A tyrosine sits near the middle of this site, offering an aromatic ring with a polar tip. Around it lie oily side chains, several glutamates that invite positive charge, and a pair of histidines. The target is a MEDS domain-containing protein from the bacterium Dehalococcoidia, and the binder is a 65-residue minibinder.

Target sequence: MVSAIRIQDRDLLSRLNSYLEGLDSYLREGIGWLIFNADRQRTARIVNFMVDILKGRQPPVGFTLMPWRDFAMNAYMLKIELAHQPRQAEGGDPKVAHEYRIATHVSLELYRQMVEQSLIIITGLVPHHPHEAVHLDEILDHRVQHRQATVIITPRMPDQLAADFEAIDPSKRLWQRIFSRLYETSLIAF

Starting binder, the first reference: MDRRRLLRSALYDRGMILYDKYGLNDEEVFRIARRSRKRYTEKGFGDFDEELFDEVFEEVFDELR

Backbone model:
């Protein structure tokens, strides 16, 4: 009984180890993962395993680890903070102008971490709002076209995740494109 | 908790309400959010002040809606 429960995790960890051993080749091709059926505890085990190996690599590999809720919020805020509106900066209080320069620098770094990083790990993906689908579609489009690897870990099974996206995307256009891209560029696990 | 992260969270939460409750489009939501961010930044330094932010956001919403 205990062995049966752990067999699924042993196979996944063995596959993750092989992926990480060949990481340079996978990153060159922009190959990541789509891992379904991962509750909070299983997600933590997967992330700890991957991050421990990534942090111990020589030479180091840059990666981003970001919970879905943070990813969704940051994607929205990039639209707010990186909009170029010179009128807002003109004639303003010097303290405000300084704060905007800092926020712009932070937002440019977030853009690099989410959109341009060679490897991102997004955990707990469950979409709740239509704009989350819009932002994921835009970022994933860029990442796939630039062969940047995306690892997605979700508590959902495929049909459940599809239902979540269909509920927030009435056209189904965004979900079909997102799923197609993930399936073309990801190793799949359950 | 980081003032900047709390401001971002508040702007996100209020933006989702504008979409859901008031049916605003992206241009309207972003305009309100950007003006609210600016005005709050002009009035508040230090730790994030949720009450001040809510007042600023309501002012801007009323002005720009």
């Amino acid at each position: 009984m205990v062995s049966a429960i752990r067999i699924q995790d042993r196979d996944l960890l063995s596959r993750l180890n092989s992926y990480l051993e060949g990481l340079d080749s996978y990153l060159r091709e922009g190959i990541g993962w789509l891992i379904f059926n991962a509750d909070r505890q299983r997600t933590a085990r997967i992330v700890n395993f991957m991050v421990d190996i990534l942090k111990g690599r020589q030479p180091p590999v840059g990666f981003t680890l970001m919970p879905w809720r943070d990813f969704a919020m940051n994607a929205y805020m990039l639209k707010i903070e990186l909009a170029h509106q010179p009128r807002q900066a003109e004639g303003g209080d010097p303290k405000v102008a300084h704060e905007y320069r800092i926020a712009t620098h932070v937002s440019l770094e977030l853009y690099r971490q989410m959109v341009e990083q060679s490897l991102i790990i997004i955990t707990g993906l469950v979409p709740h709002h239509p704009h989350e689908a819009v932002h994921l579609d835009e970022i994933l489009d860029h990442r796939v076209q630039h062969r940047q690897a995306t690892v997605i870990i979700t508590p959902r099974m495929p049909d459940q995740l599809a239902a979540d996206f269909e509920a927030i995307d009435p056209s189904k256009r965004l979900w079909q494109r997102i799923f197609s891209r993930l399936y073309e560029t990801s190793l799949i696990a359950f | 908790m980081d003032r900047r992260r709390l401001l971002r969270s508040a702007l996100y939460d209020r933006g989702m309400i504008l979409y859901d409750k008031y049916g605003l489009n992206d241009e309207e939501v972003f305009r309100i959010a950007r003006r609210s961010r600016k005005r709050y930044t002009e009035k508040g330094f230090g730790d994030f002040d949720e009450e001040l932010f809510d007042e600023v956001f309501e002012e801007v919403f009323d002005e720009l809606r």

The tyrosine is the target's Tyr76. In the starting design, the binder's Tyr12, Met16 and Phe30 all rest against it. Two binder helices cover the site: the first carries Arg4, Arg8, Leu11, Tyr12 and Met16, the second Phe30, Ala33, Arg37 and Thr41. Nothing here was measured: the structures are computed, and a model's view of each interface stands in for a binding test. Each mutant is compared with the reference, the best design so far, and replaces it only if predicted to be better.

## Lysine at position 12

Can you tell me whether binding to the target gets worse or better with lysine in place of Tyr12?

Prediction: worse, most likely, and by a wide margin. Tyr12, on helix 1, packs against the target's Met73 and Tyr76 and hydrogen-bonds to Glu132. With Lys12 the model no longer settles on a docked position. Lysine has no aromatic ring to offer this patch, which probably matters. The reference stays.

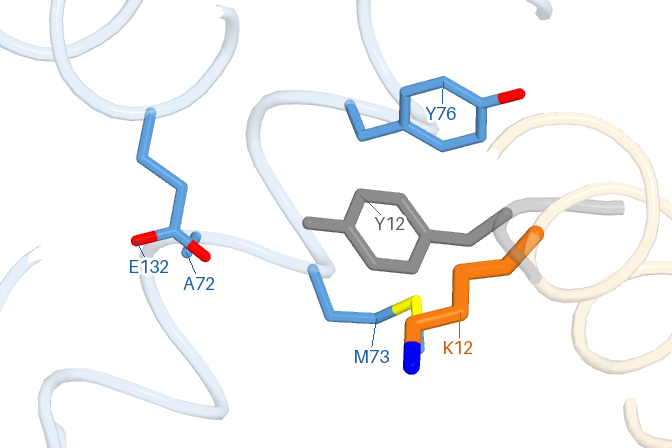
Lysine (orange) in place of the binder's Tyr12 (gray), with the target's Ala72, Met73, Tyr76 and Glu132 in blue. Each close-up shows one of several predicted models, with close polar atoms joined by dashes; the text goes by what most predictions agree on, which may be fewer bonds.

## Proline at position 11

Should I expect proline in place of Leu11 to leave binding to the target intact, or change it?

Prediction: change it, much for the worse. Leu11 sits mid-helix and packs on the target's Met77. The mutant has no trustworthy docked arrangement. Proline disfavors the interior of a helix, so the likely problem is the binder's own shape as much as the lost leucine contact. The reference is unchanged.

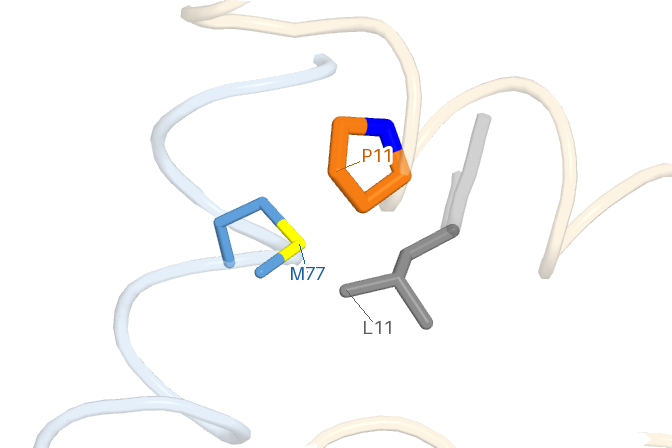
Proline in place of the binder's Leu11, laid onto the earlier design's pose beside the target's Met77.

## Arginine at position 38

Sort arginine in place of Lys38 into one of three bins: stronger binder, weaker binder, or no change.

Prediction: no change. Lys38, on helix 2, lies against the target's Tyr100. Arg38 makes only light contact there and with Glu90 and Val96. Both side chains are long and positively charged, which may be why the swap costs so little. The reference keeps its lysine.

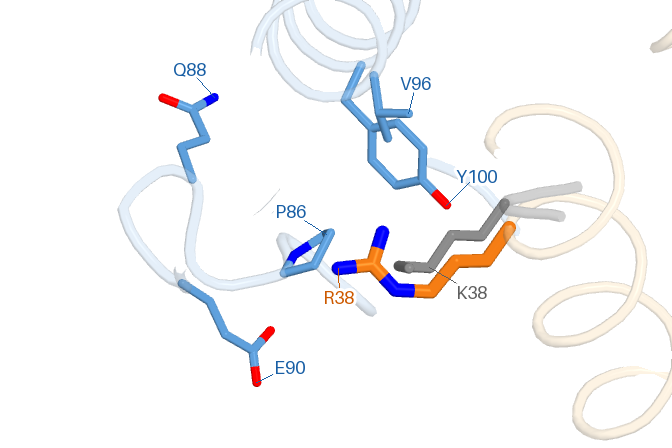
Arginine in place of the binder's Lys38, with the target's Pro86, Gln88, Glu90, Val96 and Tyr100.

## Glutamate at position 35

Is glutamate in place of Arg35 likely to make the binder stickier toward the target?

Prediction: no, likely unchanged. Arg35 is on helix 2 but has no lasting contact with the target, and neither does Glu35. Even a reversal of charge seems to matter little where the side chain meets nothing. The arginine stays in the reference.

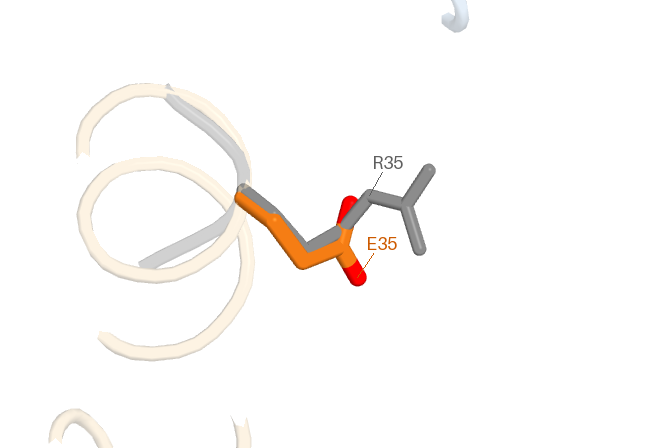
Glutamate in place of the binder's Arg35, with no target residue close enough to be drawn.

## Alanine at position 44

Does binding to the target get worse or better with alanine in place of Gly44?

Prediction: better, most likely. Gly44, in the loop after helix 2, has no steady contact; Ala44 makes a hydrogen bond from its backbone to the target's Lys95. Elsewhere, Arg3 gains a salt bridge with Glu99, while Phe45 lets go of Lys95. Alanine is less flexible than glycine, which may help hold the loop in place. This mutant becomes the reference.

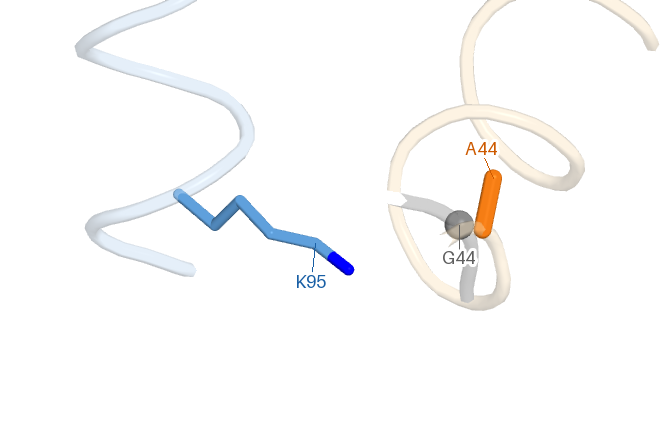
Alanine in place of the binder's Gly44, near the target's Lys95.

## Leucine 16, isoleucine 38 and tryptophan 43

Should I expect leucine in place of Met16, isoleucine in place of Lys38 and tryptophan in place of Lys43 to leave binding intact, or change it?

Prediction: change it, much for the worse. Met16 touches the target's Tyr76 and His129; Leu16 keeps only the histidine. Ile38 packs on Tyr100, and Trp43, like the lysine before it, only grazes Lys95. The lost Tyr76 contact may contribute, but it looks small beside the predicted drop, and the three changes can't be separated. The reference holds.

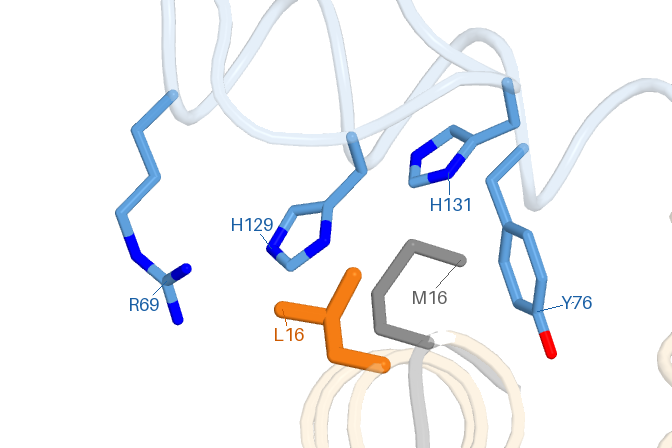
Leucine in place of the binder's Met16, with the target's Arg69, Tyr76, His129 and His131.

## Leucine 8, asparagine 13 and lysine 34

Sort leucine in place of Arg8, asparagine in place of Asp13 and lysine in place of Arg34: stronger binder, weaker binder, or no change?

Prediction: weaker binder, by a wide margin. Arg8 pairs with the target's Glu81 and hydrogen-bonds to Ser107; Leu8 can do neither, though it still packs on Met77. Asp13 loses its salt bridge with Arg69, and Arg34 its hydrogen bond to the backbone of Lys79. Arg4 also swings from Glu99 to Glu81. Removing charged partners is the likely theme, with no single change to blame. The reference stays put.

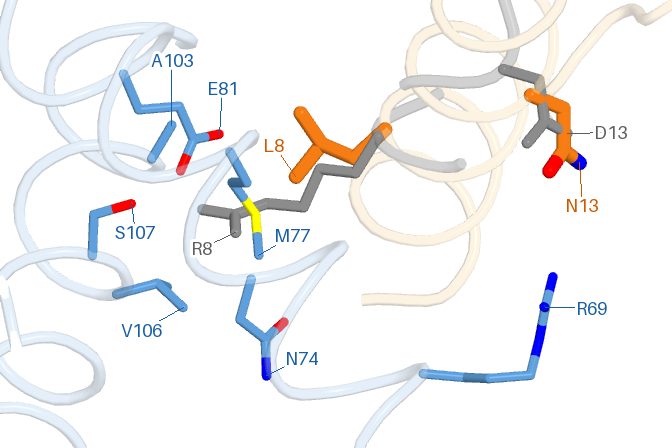
Leucine in place of Arg8 and asparagine in place of Asp13 on the binder, with the target's Arg69, Asn74, Met77, Glu81, Ala103, Val106 and Ser107.

## Lysine at position 14

Is lysine in place of Arg14 likely to make the binder stickier toward the target?

Prediction: no, likely unchanged. Arg14 is on helix 1 but has no steady contact with the target, and Lys14 has none either. The positive charge is also kept, so there is little reason to expect a difference. The reference retains Arg14.

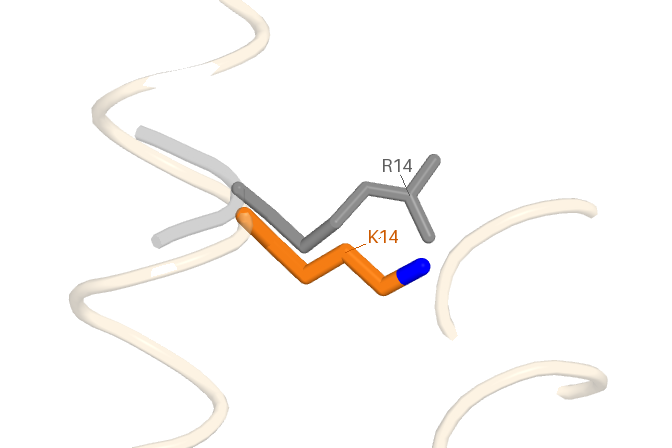
Lysine in place of the binder's Arg14, with no target residue close enough to be drawn.

## Valine 12, tyrosine 13 and leucine 37

With valine in place of Tyr12, tyrosine in place of Asp13 and leucine in place of Arg37, does binding get worse or better?

Prediction: worse, most likely, and by a wide margin. In the reference, Tyr12 packs on the target's Ala72, Met73 and Tyr76 and hydrogen-bonds to Glu132, Asp13 pairs with Arg69, and Arg37 lies against Glu81 and Tyr100. The mutant has no reliable docked position. Val12, like the earlier lysine, lacks an aromatic ring, but the other two changes may share the blame. The reference is kept.

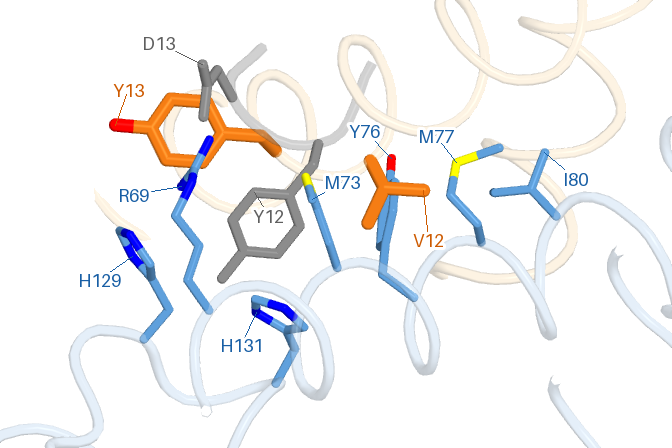
Valine in place of Tyr12 and tyrosine in place of Asp13, laid onto the earlier design's pose, with target residues including Arg69, Met73, Tyr76 and His131.

## Asparagine at position 4

Should I expect asparagine in place of Arg4 to leave binding intact, or change it?

Prediction: change it, much for the worse. Arg4, near the start of helix 1, forms a salt bridge with the target's Glu99 and packs on Ile102. Asn4 only brushes Glu81, Ala103 and Val106. It is shorter and uncharged, so it can't replace the salt bridge, the likeliest reason for the drop. Arg4 remains in the reference.

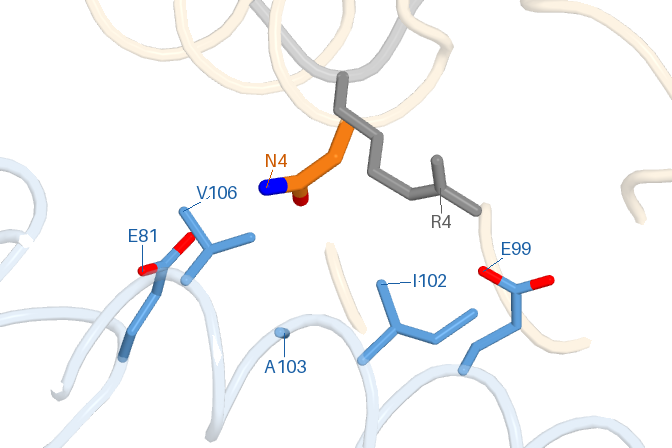
Asparagine in place of the binder's Arg4, with the target's Glu81, Glu99, Ile102, Ala103 and Val106.

## Serine at position 5

Which bin suits serine in place of Arg5: stronger binder, weaker binder, or no change?

Prediction: no change. Arg5 is right beside Arg4 but only skims the target's Asp70, and Ser5 has no steady contact. A charge that barely meets its partner probably contributes little. The reference carries on with Arg5.

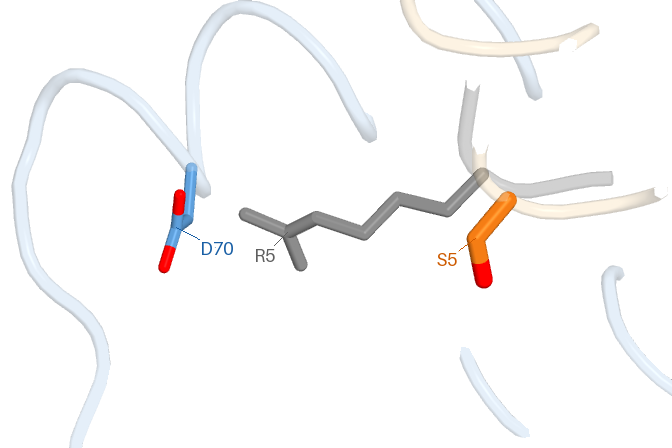
Serine in place of the binder's Arg5, near the target's Asp70.

## Alanine 6, lysine 14 and leucine 33

Is the binder likely to be stickier toward the target with alanine in place of Leu6, lysine in place of Arg14 and leucine in place of Ala33?

Prediction: yes, likely much stickier. Ala33 packs on the target's Ile80; Leu33 reaches Tyr76 as well. Tyr12 adds contact with Met77 and trades its hydrogen bond to Glu132 for one to His131. Positions 6 and 14 have no steady contact before or after, and Lys14 alone made no difference earlier. The larger oily side chain at 33 is therefore the likeliest source of the gain, though Ala6 is never tested alone. This mutant is the new reference.

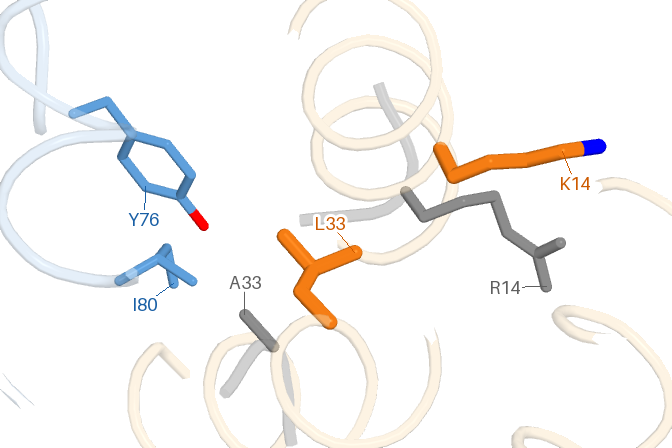
Leucine in place of Ala33 and lysine in place of Arg14 on the binder, with the target's Tyr76 and Ile80.

## Phenylalanine 16, lysine 37 and serine 41

Does binding get worse or better with phenylalanine in place of Met16, lysine in place of Arg37 and serine in place of Thr41?

Prediction: worse, most likely, and by a wide margin. Phe16 keeps the target's His129 and His131 but loses Tyr76. Lys37 keeps Glu81 but loses Tyr100. Thr41 packs on Val96 and Glu99 and hydrogen-bonds to Lys95 through its backbone; Ser41 holds none of these steadily. Serine lacks threonine's methyl group, which may explain part of the loss, but the changes came together. The reference stays.

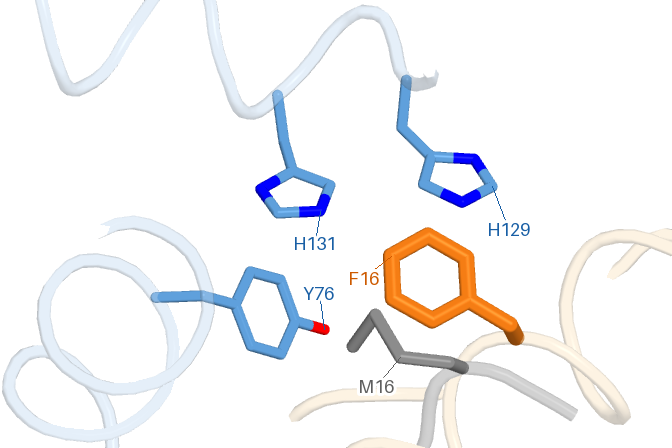
Phenylalanine in place of the binder's Met16, with the target's Tyr76, His129 and His131.

## Histidine 9, phenylalanine 33 and isoleucine 34

Would histidine in place of Ser9, phenylalanine in place of Leu33 and isoleucine in place of Arg34 leave binding intact, or change it?

Prediction: change it, for the worse. Ser9 hydrogen-bonds to the target's Arg69; His9 packs on Met73 instead. Phe33 keeps Tyr76 and Ile80 and adds Met77, so its contacts don't explain the drop. Ile34 leaves the Lys79 area for His84, and Arg37 shifts from Glu81 to Gln85. The lost polar contacts may matter, but the blame can't be divided. The reference keeps its place.

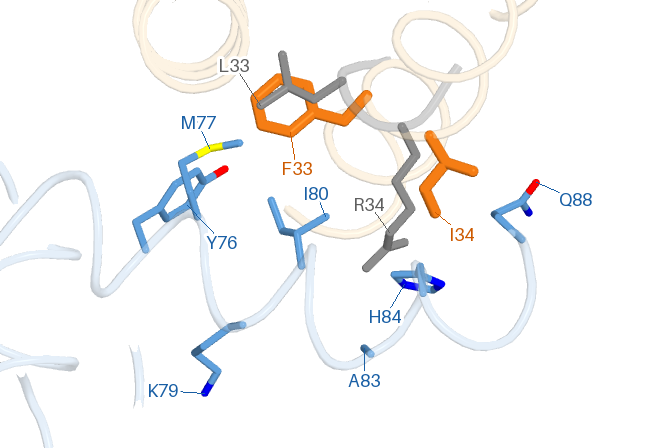
Phenylalanine in place of Leu33 and isoleucine in place of Arg34 on the binder, with target residues including Tyr76, Met77, Ile80 and His84.

## Glutamine 4, glutamate 33 and phenylalanine 42

Stronger binder, weaker binder, or no change: where do glutamine in place of Arg4, glutamate in place of Leu33 and phenylalanine in place of Glu42 belong?

Prediction: weaker binder, by a wide margin. Gln4 loses the salt bridge with the target's Glu99. Glu33 still packs on Tyr76 and Ile80 and hydrogen-bonds to Tyr76, while Phe42 keeps Val96 and adds Asp93. The likeliest reason is again the missing charge at position 4, as with asparagine there, though the other changes could add to it. The reference is not replaced.

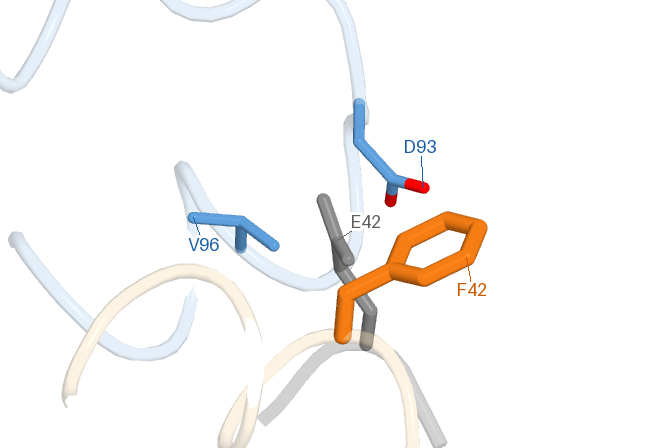
Phenylalanine in place of the binder's Glu42, with the target's Asp93 and Val96.

## The design that comes out on top

The best prediction belongs to the mutant with Ala6, Lys14 and Leu33, built on the earlier Ala44. It is expected to bind far better than the starting design.

Final binder: MDRRRALRSALYDKGMILYDKYGLNDEEVFRILRRSRKRYTEKAFGDFDEELFDEVFEEVFDELR

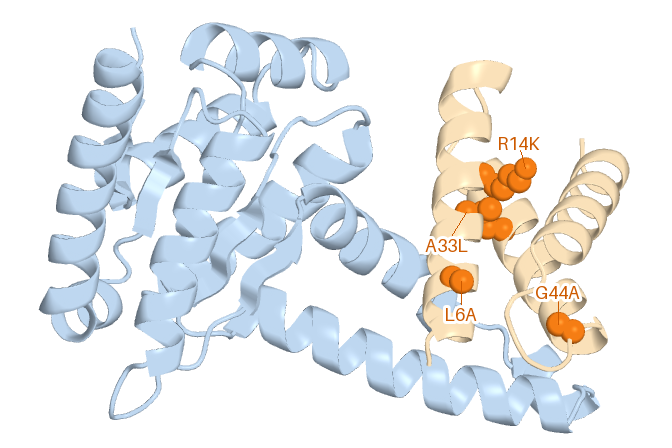
The whole final complex, target in pale blue and binder in pale orange, with the side chains that differ from the start as orange spheres.

## What this target wants from a binder

The predictions favor a binder whose first helix combines positive charge with an aromatic center. Position 4 wants arginine for Glu99: asparagine alone is predicted to be costly, and glutamine fares badly in company. Arginine at 8, facing Glu81 and Ser107, and aspartate at 13, facing Arg69, look worth keeping, though neither was tested alone. Position 12 favors tyrosine, which meets Met73, Tyr76 and the histidine side of the site; lysine alone fails there. Leu11 should not become proline. Met16 touches both Tyr76 and the histidines, and leucine and phenylalanine each lose Tyr76, but only in mutants with other changes.

On the second helix, position 33 favors a mid-sized oily side chain against Tyr76 and Ile80. Leucine is the best seen; phenylalanine and glutamate appear only in weaker-predicted groups. Arg37 and Thr41 are sensible to keep, on similarly shared evidence. In the loop, alanine at 44 is favored over glycine.

Positions 5, 14 and 35 have little or no contact and tolerate the single changes tried, so they offer freedom for other needs. Position 38 accepts arginine as readily as lysine. Above all, the predictions warn against giving up charges that already have a partner on the target, and against breaking the helix that presents them.